# Tuning an antibody Fv against a Methanoplanus iron-molybdenum cofactor biosynthesis protein

Target sequence: MKVAVTSKGEDKDSVFEGRFGRTPYFLIFDTESDECKAVKNPYSEEASGVGPRAAQLLVDNSINKVITGNVGGNAASALQMAGIEVVLDRDGGSAGEVYNRNKA

Starting Fv: VH: QVQLQQSGTELKKPGASVKISCKATGYDFSKRYMEWIKQRPGHGLEWIGEINAYDGDTNYNENFKGKATFTANTSSNTVYMQLSSLTSEDSAVYYCARPLRHGPGMYWGQGTLVTVSA VL: DIVMTQSQKFMSTSVGDRVSVTCKASQNNIQNLAWYQEKPGQSPKTLIYSASRRFSGVPDRFTGSASGTDFTLTITNVQSEDLAEYFCQQANDDTATFGGGTKLEIK

Structure prediction before any mutation:
Amino acid sequence: MKVAVTSKGEDKDSVFEGRFGRTPYFLIFDTESDECKAVKNPYSEEASGVGPRAAQLLVDNSINKVITGNVGGNAASALQMAGIEVVLDRDGGSAGEVYNRNKA
Amino acid sequence: QVQLQQSGTELKKPGASVKISCKATGYDFSKRYMEWIKQRPGHGLEWIGEINAYDGDTNYNENFKGKATFTANTSSNTVYMQLSSLTSEDSAVYYCARPLRHGPGMYWGQGTLVTVSA
Amino acid sequence: DIVMTQSQKFMSTSVGDRVSVTCKASQNNIQNLAWYQEKPGQSPKTLIYSASRRFSGVPDRFTGSASGTDFTLTITNVQSEDLAEYFCQQANDDTATFGGGTKLEIK
């Protein structure tokens, strides 16, 4: 399955981003290979609507689960409607570290 | 266990600044978020913002931008909040708090009273 | 910002009673909600996280629930040590916000 992690950068050594809608990147991990690719979030700096648009980006990339630090109410609704599981992690670290402790 | 020890009471004059410390024990602090909360009598609790000790990145409540500044010293497991240009509106108890991994709940420090008076 | 409203500032009850403290969110789809207890002279402590999950060491007489934008902390079999102020907090948004608090008195 595909798992997205909110990240400040393009690789798994990048710093985890705790904000869902404002994340610069989603790192998409394939749970079978543990390989990741980066998807840029073009909406991260917009004035409004960032959460639901970020949720649509995950739908477009066939994401099954997202690991992030917080999710606004409108984004949470969009993710739920799309069947995307939300896992919260406030411990932080690198995006790879966050993926590894939550991938089970 | 997680413990947060804050610096002691501060008495300041208007226009001064103050720096409050929060020392964490019980887990590896260098990879954790730390939050700051203001409590004024009769005004409830206000979230000031947070710092990610991993990279020093900060997120401030808009109402506290320019007022509060967070820093961290990971070698001493300590975060700091500086309040600048103090006014009587800054008189409050200030808490540091460490968020729970999977939820909004927190471990709270004991609080630091700041009093600003002429 | 998401406004959290605790309309009851004071409540009075007796040992053994059941009491409910309420908190209303200004927006739908709030899941990251906590309840805190602040006893006189002590810092706040977490009772409930994720709207309904009990924090470690919290007695099972404390229960959190949600219905739409309405959140409830229910205390059954109230004990004298439950004298405290109770706050809700949301952290769904980038800026966390708190309810105004409810002071529970035990007569």

The target is a dinitrogenase iron-molybdenum cofactor biosynthesis protein from Methanoplanus. All structures and outcomes here are computed, not measured. Antibody residues are marked HC (heavy chain) or LC (light chain) and numbered sequentially along each chain.

The site consists of several loops flanked by a strand and helices. Target Arg90 forms salt bridges with HC Glu35 and Glu50, and target Asp91 with HC Arg32 and Arg98. HC Asp55 and Asp57 pair with target Lys8, while the light chain lies against target Asn70 to Gly73, Ser77 and Leu88. Each design is built on and compared with the parent sequence, meaning the best one so far.

## Design 1: HC R32N/N52W, LC D93H

HC R32N/N52W with LC D93H is predicted to destabilize the complex greatly. In the parent, HC Arg32 pairs with target Asp91, HC Asn52 grazes target Val15 and Phe16, and the LC Asp93 backbone bonds to target Asn70. The variant has no reliable pose, so lost charge and tryptophan crowding are only possible causes.

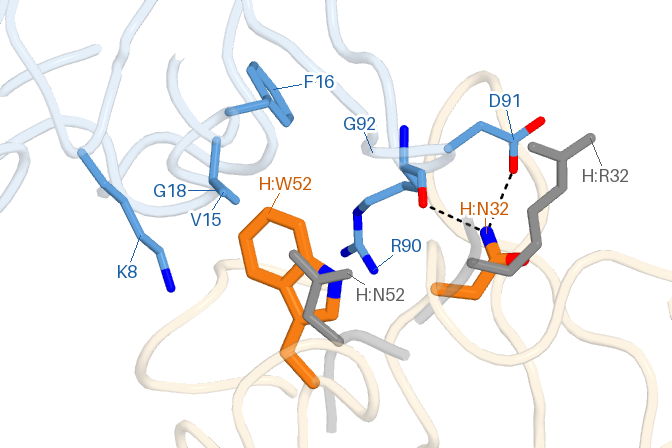
HC N52W/R32N near target Val15, Phe16 and Asp91, with old side chains gray, new ones orange and target residues blue. Here and below, any dashes link polar atoms that lie close in one sampled model; the description keeps to bonds found in a majority of the models.

## Design 2: HC Y33L

Predicted affinity is lower with HC Y33L. The tyrosine hydrogen-bonds to the backbone of target Gly18 and rests against target Arg90, whereas leucine only brushes that arginine. The bond from LC Asp93 to target Asn70 also disappears. Leucine probably lacks the reach to replace the phenol ring.

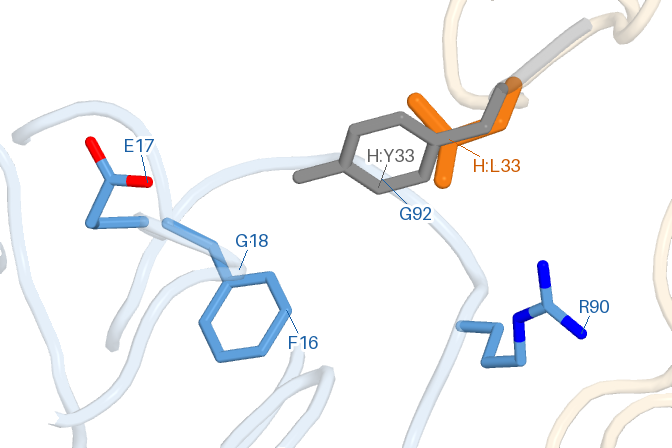
HC Y33L beside target Gly18 and Arg90.

## Design 3: HC E35L/D55N

HC E35L/D55N is far inferior by the score. It removes two carboxylates, one paired with target Arg90 and the other with target Lys8, and no dependable pose emerges. Either loss could be responsible.

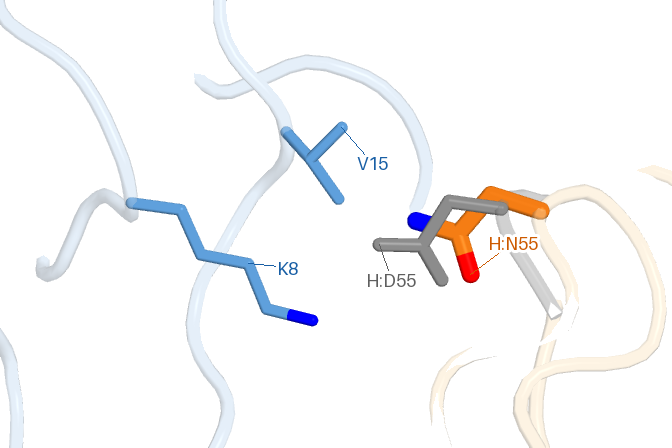
HC D55N laid onto the parent's pose, with target Lys8 and Val15.

## Design 4: HC D57E/R98Y

HC D57E/R98Y is predicted to be harmful. The longer HC Glu57 keeps the salt bridge to target Lys8 and adds one to target Arg19, though it remains near the like-charged target Glu17. HC Tyr98 makes no lasting contact where arginine pairs with target Asp91, a loss that may outweigh the new bridge.

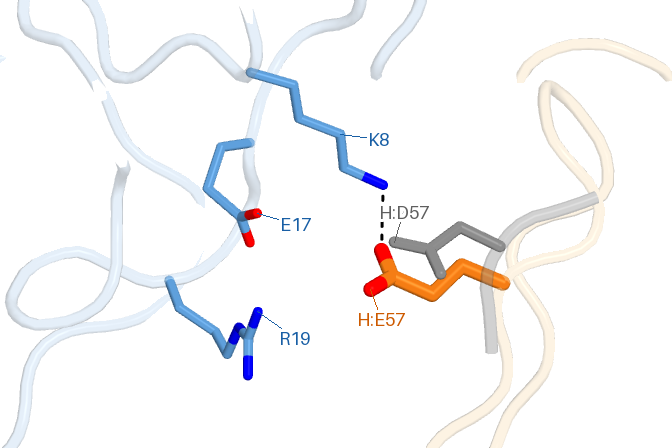
HC D57E among target Lys8, Glu17 and Arg19.

## Design 5: HC D55F

With HC D55F, predicted affinity is much lower. Aspartate pairs with target Lys8 while touching target Val15. Phenylalanine might suit the valine but cannot form the salt bridge, which, along with its bulk, may explain why the variant cannot be placed reliably.

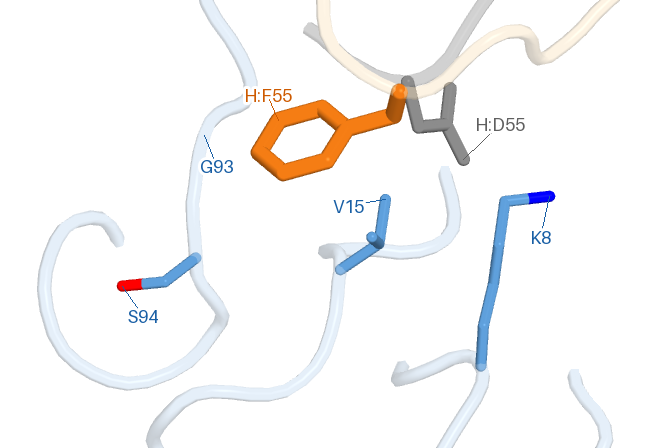
HC D55F near target Lys8, Val15 and Gly93.

## Design 6: HC R32L/D57E, LC N28L

By the score, HC R32L/D57E with LC N28L is inferior. HC Glu57 again reaches target Arg19, but HC Leu32 trades a salt bridge with target Asp91 for a glancing touch, and LC Leu28 loses a faint contact with target Gly73. Light-chain hydrogen bonds to target Asn70 and Val71 also go. The cost cannot be assigned to one substitution.

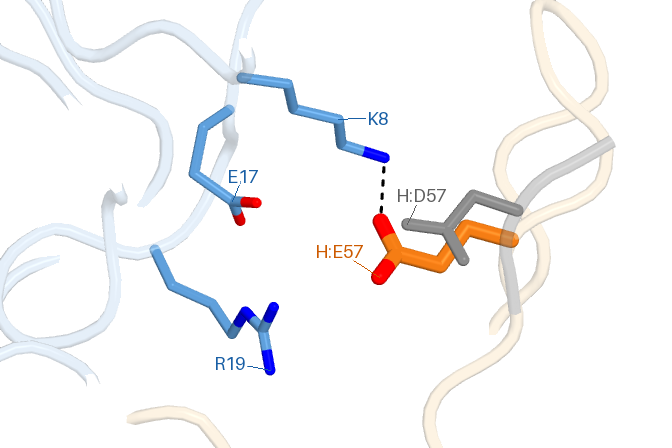
HC D57E with target Lys8, Glu17 and Arg19.

## Design 7: HC Y54E/D55Q, LC D94N

HC Y54E/D55Q with LC D94N is predicted to be very harmful. In the parent, HC Tyr54 covers target Val15 and Gly93, and LC Asp94 contacts target Arg19 and Asn70. The new contacts are uncertain, but neutralizing HC Asp55 beside target Lys8 is a plausible contributor.

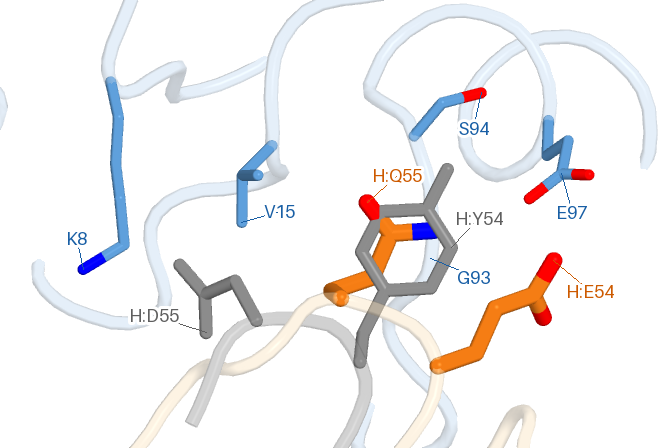
HC Y54E/D55Q near target Lys8, Val15 and Gly93.

## Design 8: HC Y54A, LC N28F/D94L

HC Y54A with LC N28F/D94L is predicted to stabilize the complex greatly. HC Ala54 still touches target Val15 but no longer reaches target Gly93. LC Leu94 lies against target Asn70, giving up the hydrogen bond there and the contact with target Arg19. LC Phe28 makes no persistent contact.

Elsewhere, HC Lys31 and Arg32 gain hydrogen bonds to the backbone of target Gly93 and Gly92 respectively, and HC Tyr33 moves its packing from target Arg90 to Gly92. HC His102 loses its bond to target Leu88, and LC Asn29 its packing against target Ser77. The small alanine may let CDR-H1 settle against the glycines, though no substitution is isolated. All three enter the parent sequence.

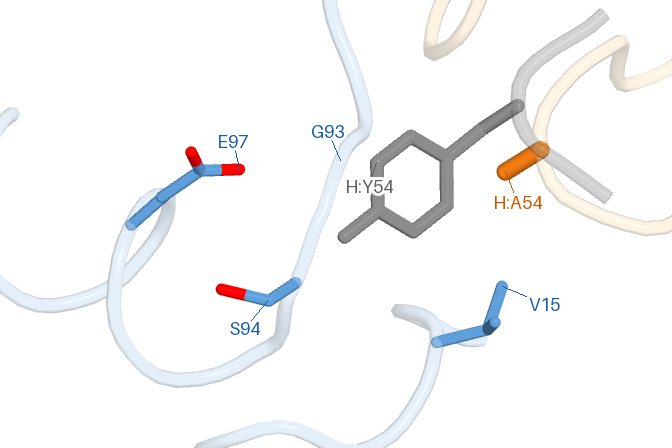
HC Y54A beside target Val15 and Gly93.

## Design 9: HC R32Y/R101N, LC N29H

Predicted affinity is far lower for HC R32Y/R101N with LC N29H. The parent's two arginines both lie against target Asp91, and LC Asn29 now hydrogen-bonds to target Gln80. No trustworthy pose results, perhaps because two long, positive side chains are removed from around that aspartate.

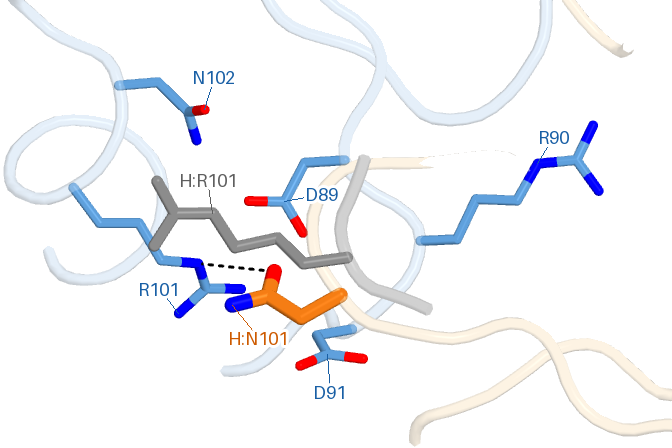
HC R101N with target Asp89, Arg90, Asp91 and Arg101.

## Design 10: HC Y33T/D55R

HC Y33T/D55R is predicted to destabilize the complex severely. The pose shifts, and both new residues bond to the backbone of target Arg90. HC Arg55 lies against target Phe16, Gly18 and Gly92 instead of Lys8 and Val15. HC Arg101 gains a salt bridge to target Asp91, but the three CDR-H1 contacts acquired in design 8 are lost. Repulsion from target Lys8 could drive the rearrangement.

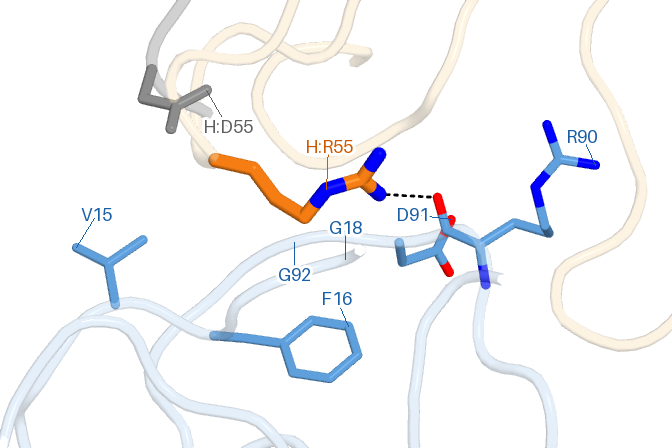
HC D55R near target Phe16, Gly18, Arg90 and Gly92, with the parent laid onto the new pose.

## Design 11: HC D57R

HC D57R is far inferior by the score. The aspartate sits near both target Lys8 and Glu17, so either charge might seem reasonable. Arginine yields no credible pose, suggesting that pairing with the lysine matters more than relieving repulsion from the glutamate.

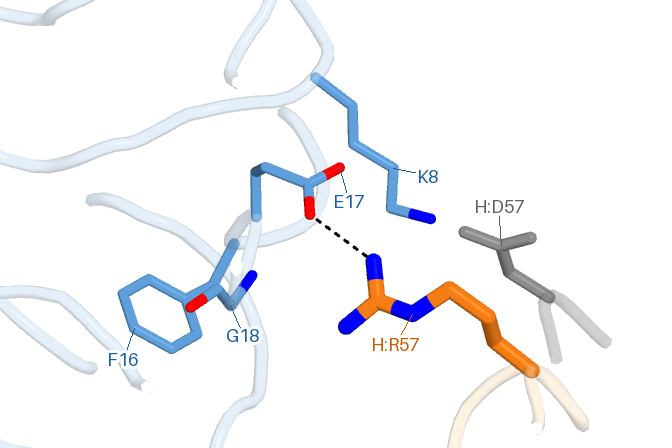
HC D57R near target Lys8 and Glu17.

## Design 12: HC D55F

On the current parent, HC D55F is again predicted to be very harmful. As in design 5, it removes a partner for target Lys8 and leaves the pose uncertain. The substitutions from design 8 do not appear to compensate.

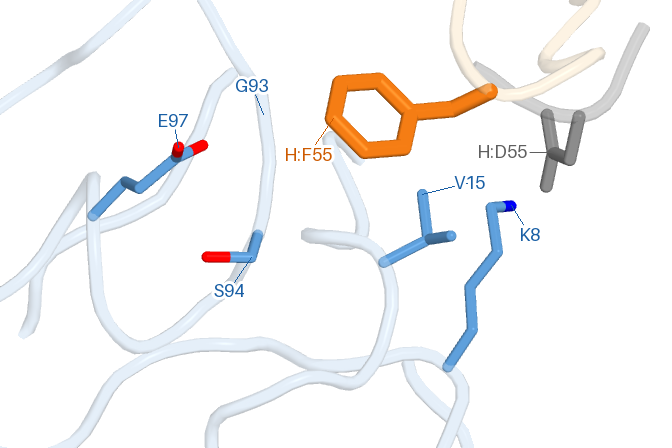
HC D55F with target Lys8, Val15 and Glu97.

## Design 13: HC K31N/N52M/A54E

HC K31N/N52M/A54E gives much lower predicted affinity. HC Lys31 normally pairs with target Glu97, while HC Asn52 and Ala54 sit by target Val15. The variant has no settled pose. Removing a positive charge and adding a negative one near that glutamate may be unfavorable, as may the added bulk.

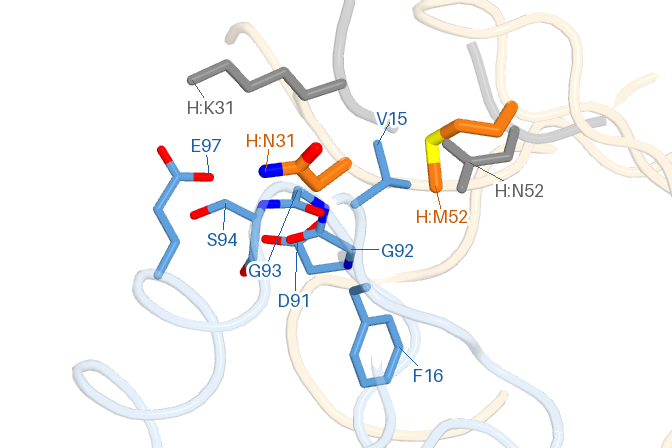
HC K31N/N52M laid onto the parent's pose, near target Val15, Gly93 and Glu97.

## Design 14: HC K31N/D55Y, LC L94T

A large destabilization is predicted for HC K31N/D55Y with LC L94T. The substitutions remove charged partners of target Glu97 and Lys8 and shorten the side chain against target Asn70. The new contacts cannot be assigned, but by analogy with phenylalanine, HC Tyr55 alone might account for the result.

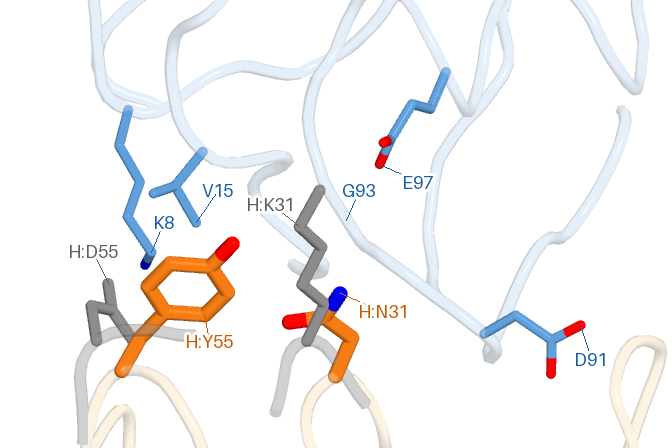
HC K31N/D55Y near target Lys8, Val15 and Glu97.

## Design 15: HC E50M/N52T/D55N

By the score, HC E50M/N52T/D55N is greatly inferior. Target Arg90 and Lys8 each lose an acidic partner, as in design 3, and again no reliable pose appears. Those losses seem likelier causes than replacing HC Asn52, which only skims the target.

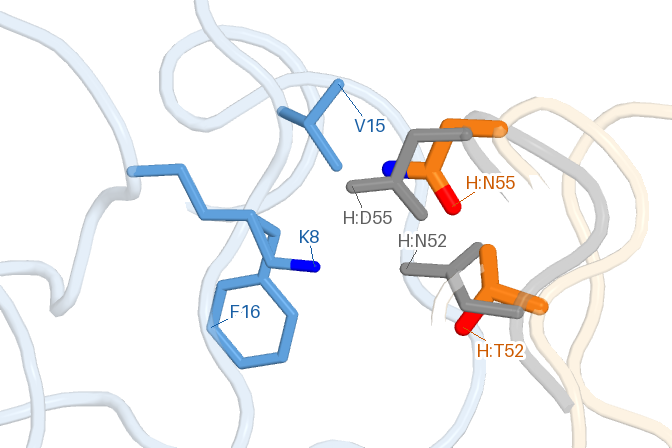
HC N52T/D55N laid onto the parent's pose, with target Lys8, Val15 and Phe16.

## Design 16: HC D55T

Predicted affinity is much lower with HC D55T. Threonine is small and polar, yet it leaves the pose as uncertain as phenylalanine does. This points to the lost salt bridge with target Lys8, more than bulk, as the shared problem.

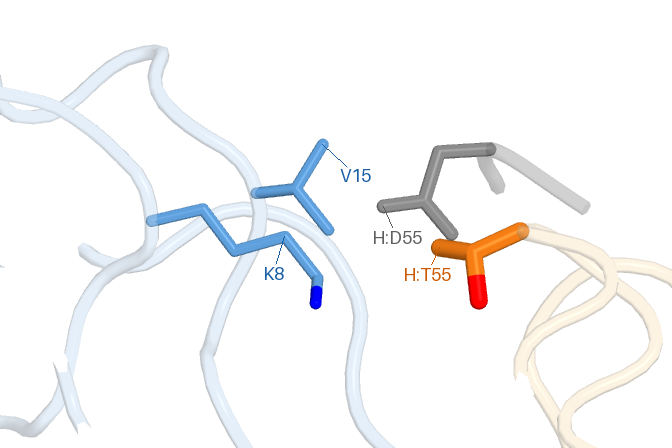
HC D55T beside target Lys8 and Val15.

## Design 17: LC T95P

LC T95P is predicted to be helpful and joins the parent sequence. Neither threonine nor proline holds a contact with the target. Nearby, however, LC Ala91 now rests against target Arg90 and LC Asn92 against target Leu88, while HC Asp55 shifts its packing from target Val15 to Lys8. Proline restricts the backbone and may hold CDR-L3 in a better-fitting shape.

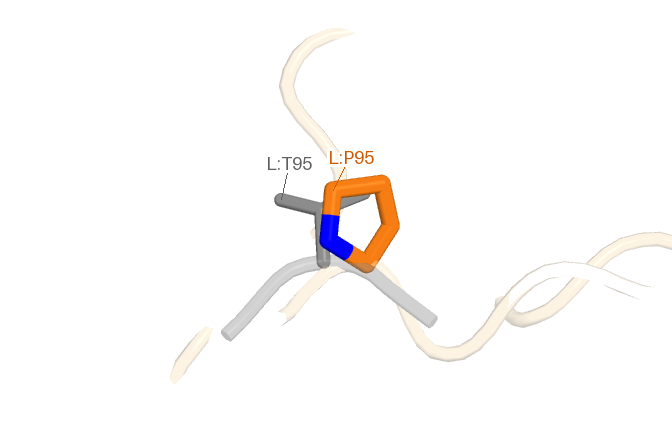
LC T95P, with no target residue close enough to draw.

## Design 18: HC F29I/P104G

Predicted affinity is higher with HC F29I/P104G, and both substitutions are kept. HC position 29 has no lasting target contact before or after, and HC Gly104 loses proline's slight touch on target Arg90. HC Lys31 gains packing against target Gly93, and HC Asp55 against target Val15. HC Arg32 swaps its salt bridge with target Asp91 for a bond to that residue's backbone. HC Arg101 loses packing against target Asp89 and a bond to the backbone of target Arg101. These mixed changes do not clearly explain the gain.

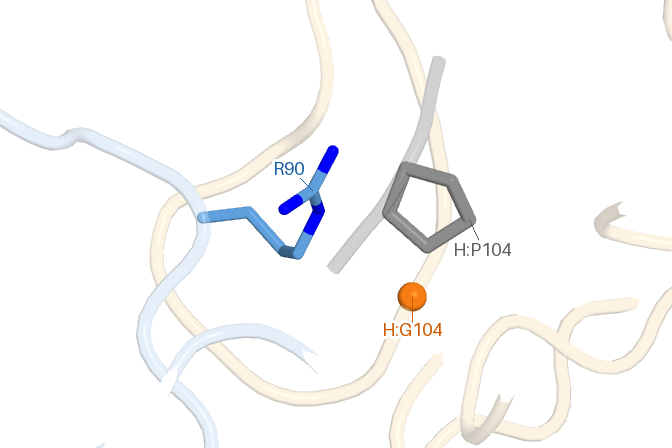
HC P104G beside target Arg90.

## What this target wants from a binder

Design 18 is the best overall and far superior to the start by the score. It carries HC F29I/Y54A/P104G and LC N28F/D94L/T95P, and its interface is modelled with confidence.

Final Fv: VH: QVQLQQSGTELKKPGASVKISCKATGYDISKRYMEWIKQRPGHGLEWIGEINAADGDTNYNENFKGKATFTANTSSNTVYMQLSSLTSEDSAVYYCARPLRHGGGMYWGQGTLVTVSA VL: DIVMTQSQKFMSTSVGDRVSVTCKASQFNIQNLAWYQEKPGQSPKTLIYSASRRFSGVPDRFTGSASGTDFTLTITNVQSEDLAEYFCQQANDLPATFGGGTKLEIK

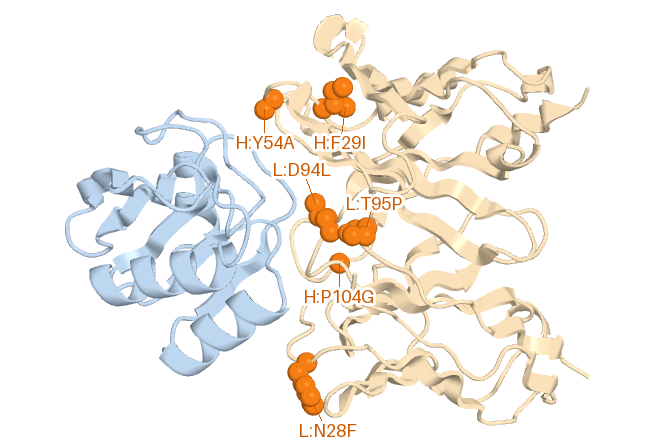
The whole final complex, with the target pale blue, the binder pale orange and side chains that differ from the start as orange spheres.

The predictions most clearly favor aspartates at HC 55 and 57 facing target Lys8, and tyrosine at HC 33, which ends up against target Gly92. Single substitutions support all three. With less certainty, because they change only in combinations, the predictions favor keeping HC Glu35 and Glu50 for target Arg90, HC Arg32, Arg98 and Arg101 around target Asp91, and HC Lys31 for target Glu97.

Around these charges, the favored design has a small HC Ala54 against target Val15, a nonpolar LC Leu94 against target Asn70, and LC Gln31, Asn32 and Asn92 along target Leu88. Positions without direct contact also matter, and LC Pro95 is the only gain traced to a single substitution.

The predictions argue against neutralizing or reversing the charges facing target Lys8, shrinking HC Tyr33, or removing several charged partners at once. An extra salt bridge is no guarantee either: both designs that reach target Arg19 through HC Glu57 lose contacts elsewhere and have lower predicted affinity.